# Minibinder variants against ribosomal protein S18-alanine N-acetyltransferase

The target is ribosomal protein S18-alanine N-acetyltransferase from an unclassified Cellulomonas.

Target sequence: MTVLVRPLTAADLPTLVRLEGELFGPAAWSPEGLADELVGPGRWYVGVEQDGDLVGYAGLWFDGYDAQVMTVGTQEKFQGQGFARLMLDNLLARAREVGAAVVLLEVRVDNEPAIHLYESAGFERLGKRRAYYQPGNIDAWTMRLDLRGEPP

Starting binder sequence: GNHDRVGSGKNPNGKRGMSSADYRAMVRSVDLPEELREALLEELFALVVTESDEEIYEYALRRVRTSTDPDTIRAFSQLAEALAEFLAAR

Computed backbone of the complex, before any changes:
Amino acid sequence: MTVLVRPLTAADLPTLVRLEGELFGPAAWSPEGLADELVGPGRWYVGVEQDGDLVGYAGLWFDGYDAQVMTVGTQEKFQGQGFARLMLDNLLARAREVGAAVVLLEVRVDNEPAIHLYESAGFERLGKRRAYYQPGNIDAWTMRLDLRGEPP
Amino acid sequence: GNHDRVGSGKNPNGKRGMSSADYRAMVRSVDLPEELREALLEELFALVVTESDEEIYEYALRRVRTSTDPDTIRAFSQLAEALAEFLAAR
């Protein structure tokens, strides 16, 4: 049994489209949107493989100043095994490498496992934005990890 | 393990709001004197951690109407225009 975190490329797009649909349903990004994220400036997308199969993915955007966690997704049957944390750690290492001042994200208020993941990684809740997600008008926590002042 | 969707400016189907990073990127894209840019980033940051996109849109319109500084007016006009397009697509 082999677990590997690796960068994603355009060759992964068909698998990502499938996983995106499985994980996000009506909230899924379009195939075009996913393709743009894989090649866009400042983007850092990784996947986690188990025994050669891509079972999760996550992405970061660095705008030259701050970083944003764009998505974290693990295939349902592989959840609860630490894969999301492995990918998040990879994104945060990248954010530090490129010199981001802070890492930002929004997360559904009802997504307790994701909130726990981010808090365990040092993110703090800054505030709540109303009706951020559709459908269902779901509120989001805005969260931040401050990287300023960390030793190199 | 989880699945989570966080922001980008690419939300044509209105499936999520604009991210904190999206707002910051929009301000940084406006050609502004550095001191004004930093002040606007700080002002906007206080809003984007708690306010809805609709509330930020209304705020931007107020700033356009009440400001006398041309750079400030231009920045909030561009923000309001981007938000109007985003909200219309929801």
């Amino acid at each position: 049994m082999t677990v590997l975190v690796r960068p994603l490329t355009a060759a992964d797009l068909p698998t990502l489209v499938r996983l995106e649909g499985e994980l996000f349903g009506p909230a899924a990004w379009s195939p075009e949107g996913l393709a743009d994220e894989l090649v866009g400036p400042g983007r850092w997308y990784v996947g986690v493989e188990q025994d050669g199969d891509l079972v999760g993915y996550a992405g970061l955007w660095f705008d030259g100043y701050d970083a944003q966690v764009m998505t974290v997704g693990t295939q349902e049957k592989f959840q609860g095994q630490g894969f999301a944390r492995l990918m998040l750690d990879n994104l945060l290492a990248r954010a530090r490498e490129v010199g981001a001042a802070v890492v930002l994200l929004e997360v559904r208020v009802d997504n307790e496992p994701a909130i726990h993941l981010y808090e365990s990684a040092g993110f703090e809740r800054l505030g709540k934005r109303r009706a951020y997600y559709q459908p269902g008008n779901i509120d989001a926590w805005t969260m931040r990890l401050d990287l300023r002042g960390e030793p190199p | 393990g989880n699945h989570d969707r966080v922001g980008s400016g690419k939300n044509p189907n209105g499936k999520r709001g604009m991210s904190s990073a999206d707002y910051r990127a929009m301000v940084r894209s406006v050609d502004l004197p550095e001191e004004l840019r930093e002040a606007l980033l700080e002002e906007l940051f206080a809003l984007v951690v708690t306010e809805s996109d609709e509330e930020i849109y209304e705020y931007a319109l107020r700033r356009v109407r009440t400001s006398t500084d041309p750079d400030t007016i231009r920045a909030f006009s561009q923000l309001a225009e981007a938000l109007a397009e985003f909200l219309a697509a929801r």

All structures and binding effects here are computational predictions, not experimental measurements.

## 1. D4N+G7E+S19D+R24I

In the starting design, the first reference, loop residue D4 hydrogen-bonds to target T71, V72 and Y118. G7 and S19 lie loosely near target E106, and R24 in helix 1 forms a salt bridge with target D66.

With these edits applied, predicted binding is greatly reduced, and the reference stands. The variant has no reliable pose. Adding two acids near E106 while removing a salt bridge may be responsible.

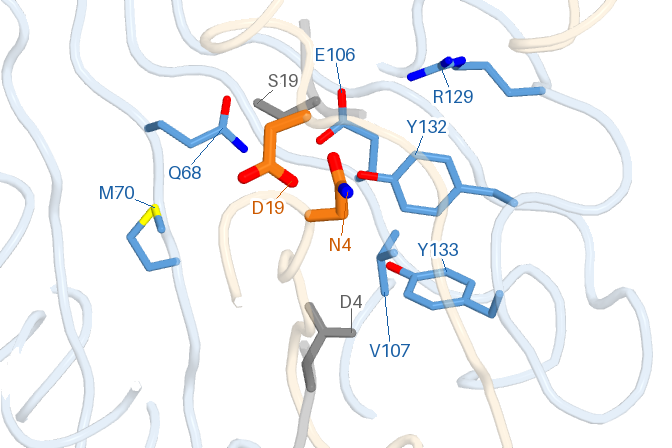
D4N and S19D laid onto the earlier pose near target E106, V107 and R129, with old side chains gray, new ones orange and target residues blue. Each close-up shows one of several predicted models, with close polar atoms joined by dashes; a bond that most other predictions lack is treated as absent in the text.

## 2. D4Q+E55S

Besides its hydrogen bonds, D4 rests against target V107. E55 in helix 3 pairs with target R130.

In silico, this looks like a wash, so neither edit is kept. Q4 retains the backbone bond to target V72 and leans on A114, while S55 makes no lasting contact. The R130 salt bridge appears dispensable.

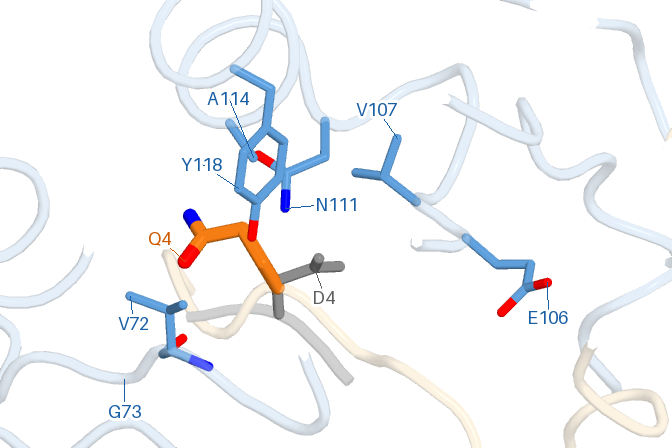
D4Q near target V72, V107, A114 and Y118.

## 3. M18I+E51S

Loop residues M18 and E51 both hydrogen-bond to target R129 through their backbones.

The variant looks like a far better binder in the prediction and becomes the reference. Both bonds persist and no new contact explains the gain. Branched isoleucine or the smaller serine might help the loops settle around R129.

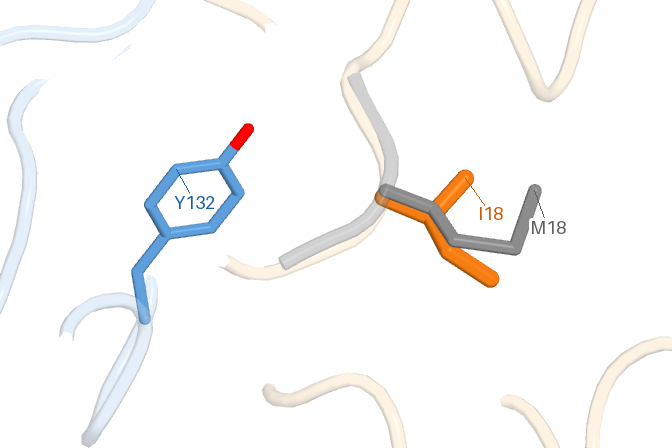
M18I beside target Y132.

## 4. V48E+E55W

The backbone of V48 in helix 2 bonds to target R129, and E55 pairs with target R130.

The computed effect is strongly unfavorable, and both edits are dropped. No dependable pose emerges. Since variant 2 tolerates losing the R130 salt bridge, likelier causes are the charge at 48 or the bulk of tryptophan.

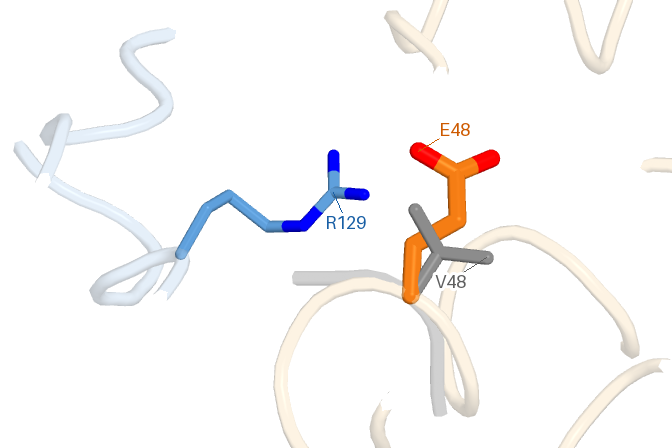
V48E beside target R129.

## 5. K15Q+S20V

Loop residue K15 shares a backbone hydrogen bond with target Q134. S20 in helix 1 bonds to target E106 through both backbone and side chain.

With this pair, affinity is expected to increase, and the variant becomes the reference. Q15 keeps its bond and contacts target A27. V20 gives up the hydroxyl bond but keeps the backbone one and meets target L104. That nonpolar contact plausibly outweighs the lost bond, though the edits are not separated.

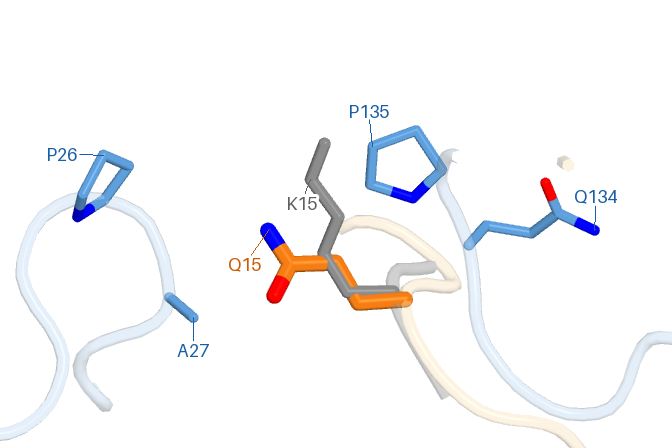
K15Q near target P26, A27 and Q134.

## 6. I18F+D53S

I18 bonds to target R129 through its backbone, and D53 in helix 3 forms a salt bridge with the same arginine.

With both applied, predicted binding is reduced, and the reference stays. F18 keeps the backbone bond, but S53 only grazes R129. The missing charge pair is a likely cost, and the aromatic ring may also suit the loop less well.

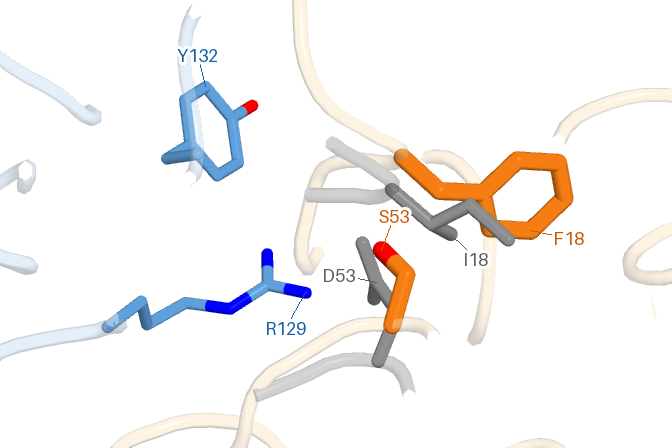
I18F and D53S near target R129 and Y132.

## 7. R5Q+Q15E

R5, in the N-terminal loop, pairs with target E20 and lies against F24 and W29. Q15 contacts target A27 and Q134.

Modelling suggests no real change, and the edits are not adopted. The pose shifts, with Q5 forming backbone bonds to target V72 and T74, which may offset the lost salt bridge. E15 leaves A27 but keeps the Q134 bond.

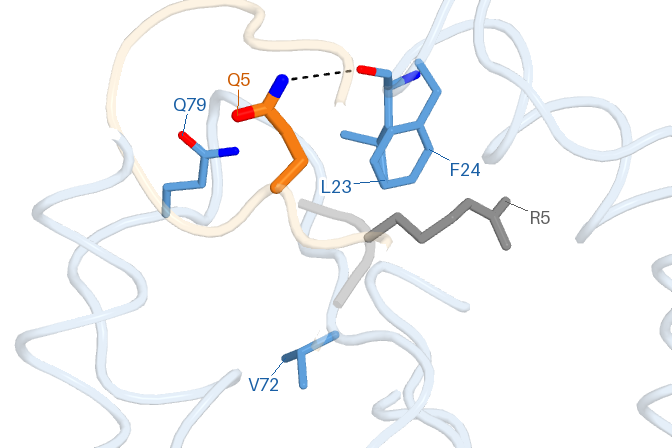
R5Q near target L23, F24 and V72, with the old binder laid onto the new pose.

## 8. G7L+I18T

In the reference, loop residue G7 shares a backbone bond with target E106, and I18 bonds to target R129.

This variant is predicted to bind far worse and is discarded. L7 has no stable contact, while T18 keeps R129 and adds a backbone bond to target Y132. The loop may need glycine's flexibility at 7, or a larger nonpolar residue at 18.

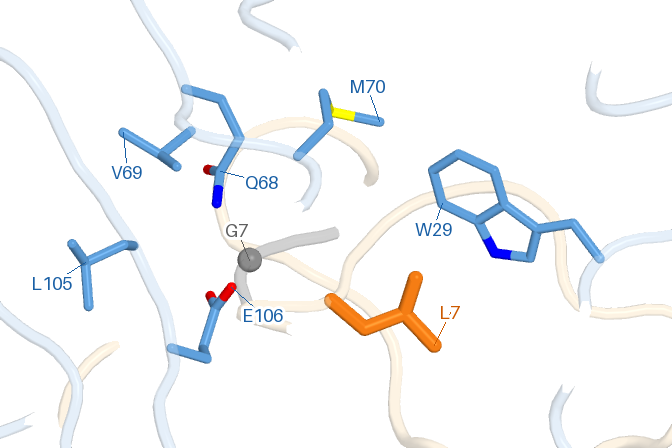
G7L near target M70, L105 and E106.

## 9. V48I+S51H

V48 and S51, in helix 2 and the following loop, both offer backbone hydrogen bonds to target R129.

The predicted effect is unfavorable, so the reference is unchanged. Both bonds survive, and the contacts do not explain the decline. Larger side chains may fit less comfortably here.

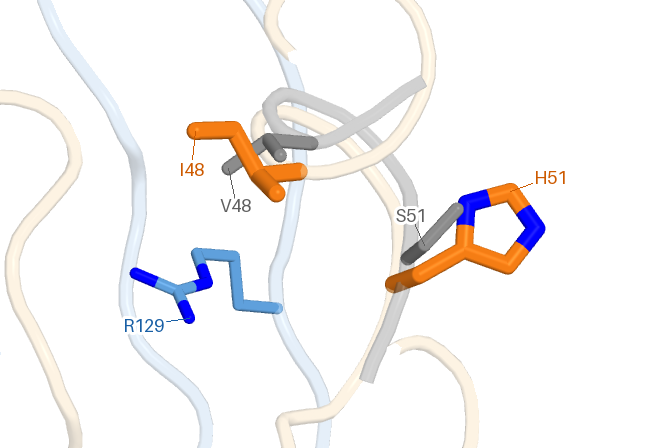
S51H and V48I beside target R129.

## 10. R5K+Q15M+A21V+R90Q

R5 pairs with target E20, and Q15 contacts target A27 and Q134. A21 in helix 1 sits against target W61 and Q68. C-terminal R90 bonds to the backbone of target A131 and Y132.

Predicted affinity stays put, and nothing is carried forward. In a shifted pose, K5 loses the salt bridge, M15 keeps its Q134 bond, and Q90 largely disengages. V21 additionally reaches target D63 and L104, so gains and losses may cancel.

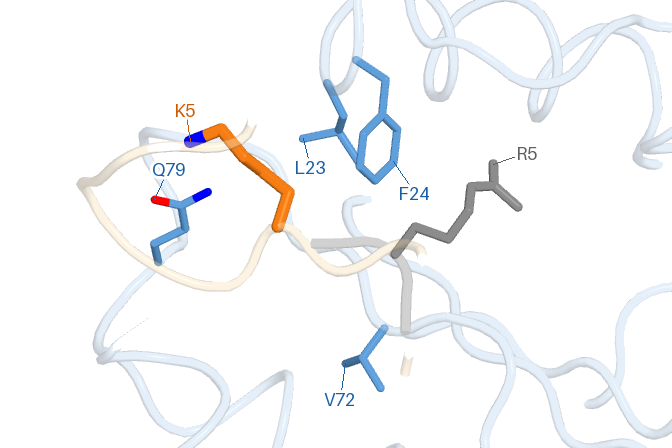
R5K near target L23, F24 and V72, with the old binder laid onto the new pose.

## 11. Q15R+V48I+T50K+E55A

Q15 contacts target A27 and Q134, V48 bonds to target R129, and E55 pairs with target R130. T50 in helix 2 skims target L126 to K128.

With these applied, binding is presumably maintained, and the reference remains. R15 adds a bond to the backbone of target P26, I48 keeps its bond, K50 stays peripheral and A55 loses the salt bridge. Isoleucine at 48 is tolerated here, which points tentatively to S51H as the problem in variant 9.

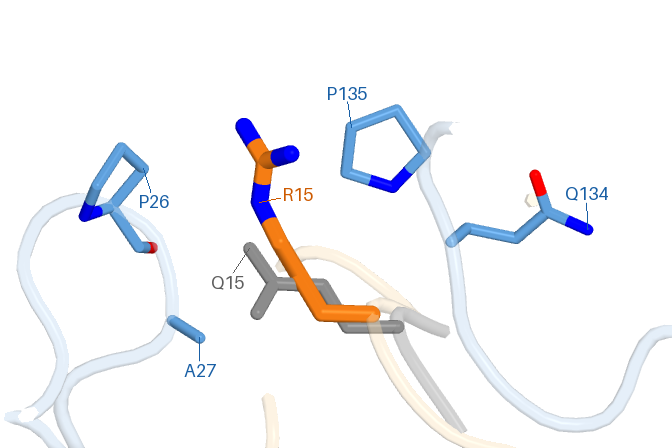
Q15R near target P26, A27 and Q134.

## 12. Q15M+R16W

Q15 touches target A27 and Q134, and its loop neighbor R16 lies against target Y133.

The computed result is a wash, and neither edit is retained. M15 spreads over target P26, A27 and Q134, while W16 contacts target F24, A27 and Y133. Extra nonpolar surface along this loop seems to add little.

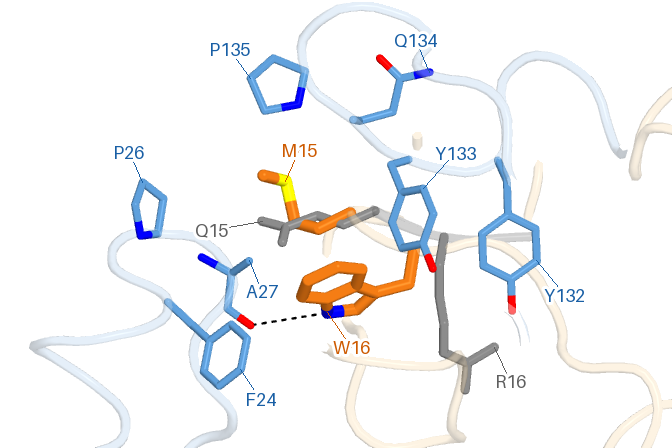
Q15M and R16W near target F24, A27, Y133 and Q134.

## 13. S8F+K10R+D22E+T50V

In the N-terminal loop, S8 brushes target M70, and K10 bonds to target W29 and pairs with D36. D22 in helix 1 hardly reaches target W61, and T50 skims target L126 to K128.

The variant looks like a better binder in the model and becomes the reference. E22 now rests on W61, and binder R28 regains a salt bridge with target D66, either of which could help. The other contacts offer no explanation: F8 has no steady partner, V50 stays marginal, and R10 sits near the like charge of target R43.

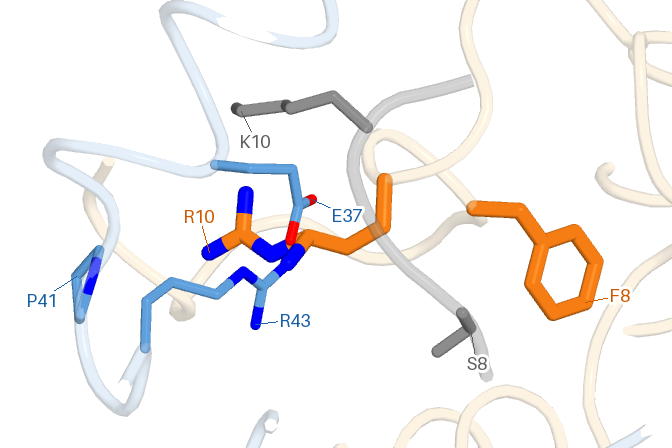
K10R and S8F near target E37, P41 and R43, with the old binder laid onto the new pose.

## 14. G17I+A25N

Loop residue G17 hydrogen-bonds to target Y132 through its backbone. A25 in helix 1 sits against target W61.

The predicted effect is strongly unfavorable, and the edits are rejected. N25 still meets W61, but the pose shifts and I17 trades its hydrogen bonds for contact with Y132 and Y133. Binder Q15, R16 and S19 also lose contacts, suggesting that glycine allows a backbone shape the whole loop depends on.

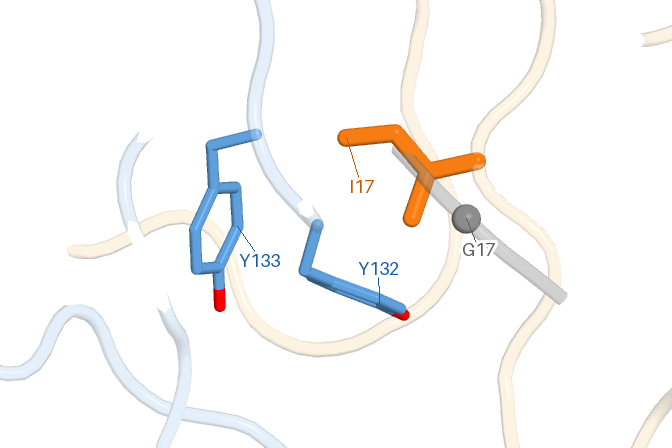
G17I against target Y132 and Y133.

## 15. R28K+D53P

R28 in helix 1 forms salt bridges with target D63 and D66 and lies against Y65. D53 pairs with target R129.

Affinity is expected to fall sharply, so the reference holds. The variant cannot be placed with confidence. Lysine may span two acids less well than arginine, while proline removes the charge at 53 and could distort the backbone.

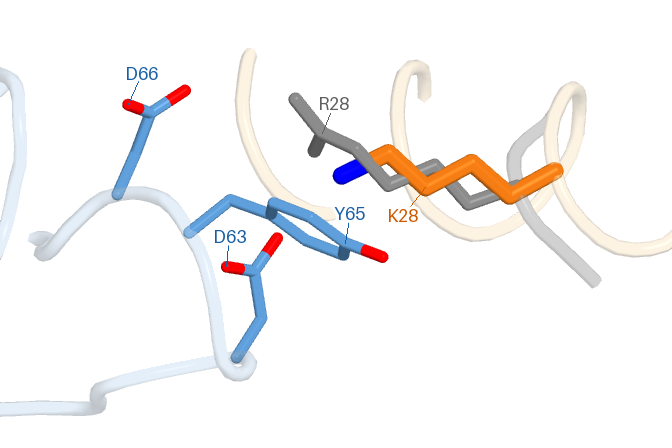
R28K near target D63, Y65 and D66.

## 16. R10G+R16L

R10 lies close to target R43, and R16 rests along target Y132 and Y133.

With both applied, predicted binding is reduced, and neither is kept. G10 makes only glancing contacts, L16 keeps just Y133, and binder V49 loses its backbone bond to target K128. These losses, or a looser loop, may outweigh any relief of charge repulsion.

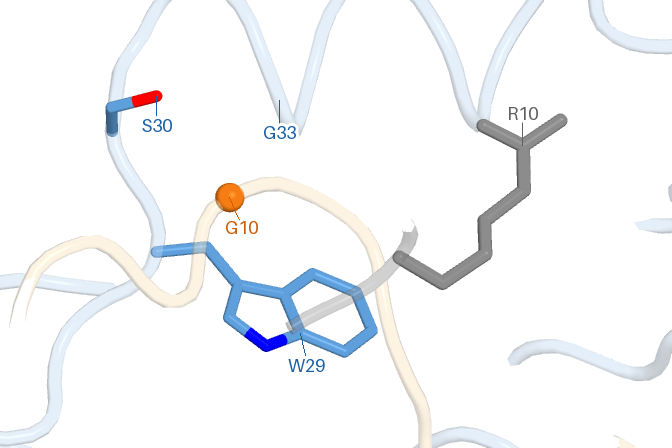
R10G near target W29, S30 and G33, with the old binder laid onto the new pose.

## 17. I18M+V20S

I18 bonds to target R129, while V20 contacts target L104 and bonds to E106. Both edits restore starting residues.

In silico, this is a downgrade, and the reference stays. The pose shifts, M18 keeps its bond, and S20 exchanges the L104 contact for a side-chain bond to E106. Together with variants 3 and 5, this suggests a preference for branched nonpolar residues at one or both positions.

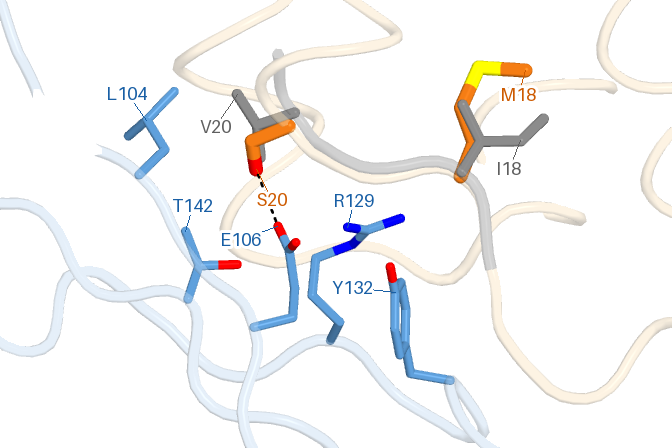
V20S and I18M near target L104, E106, R129 and Y132.

## Final design

The best design is variant 13, carrying S8F+K10R+K15Q+M18I+S20V+D22E+T50V+E51S. It has a confidently modelled interface and is predicted to bind far better than the start.

Final binder sequence: GNHDRVGFGRNPNGQRGISVAEYRAMVRSVDLPEELREALLEELFALVVVSSDEEIYEYALRRVRTSTDPDTIRAFSQLAEALAEFLAAR

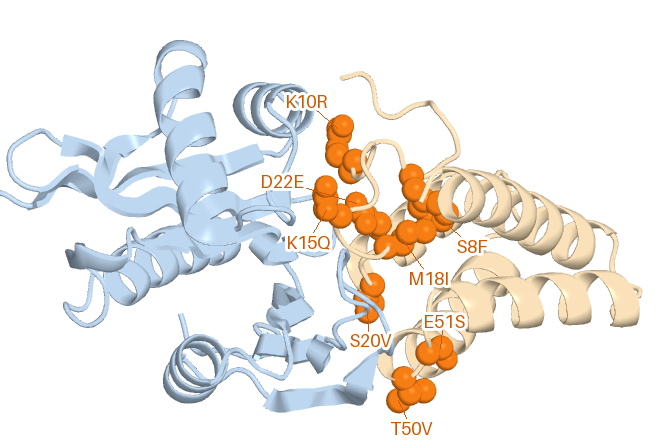
The final complex, with the target pale blue, the binder pale orange and side chains that differ from the start as orange spheres.

## What the target wants

Every variant combines edits, so preferences at single positions are inferences. The predictions favor a binder whose loop at 15 to 19 lays its backbone along target R129, Y132 and Q134, with glycine at 17 and isoleucine at 18. Position 15 accepts varied side chains.

In helix 1, they favor valine at 20 against target L104, and A21, E22 and A25 around target W61. Arginines at 24 and 28 complement the acidic patch of target D63 and D66.

Further along, binder F45 and V49 supply nonpolar contact with target L126. Target R129 appears best served by the backbones of a nonpolar residue at 48 and serine at 51, plus aspartate at 53. The salt bridges from binder positions 5 and 55 look optional.

The predictions argue against replacing G7 or G17 with larger residues, adding acids near target E106 or at binder position 48, and disturbing the salt bridges from binder R24, R28 and D53.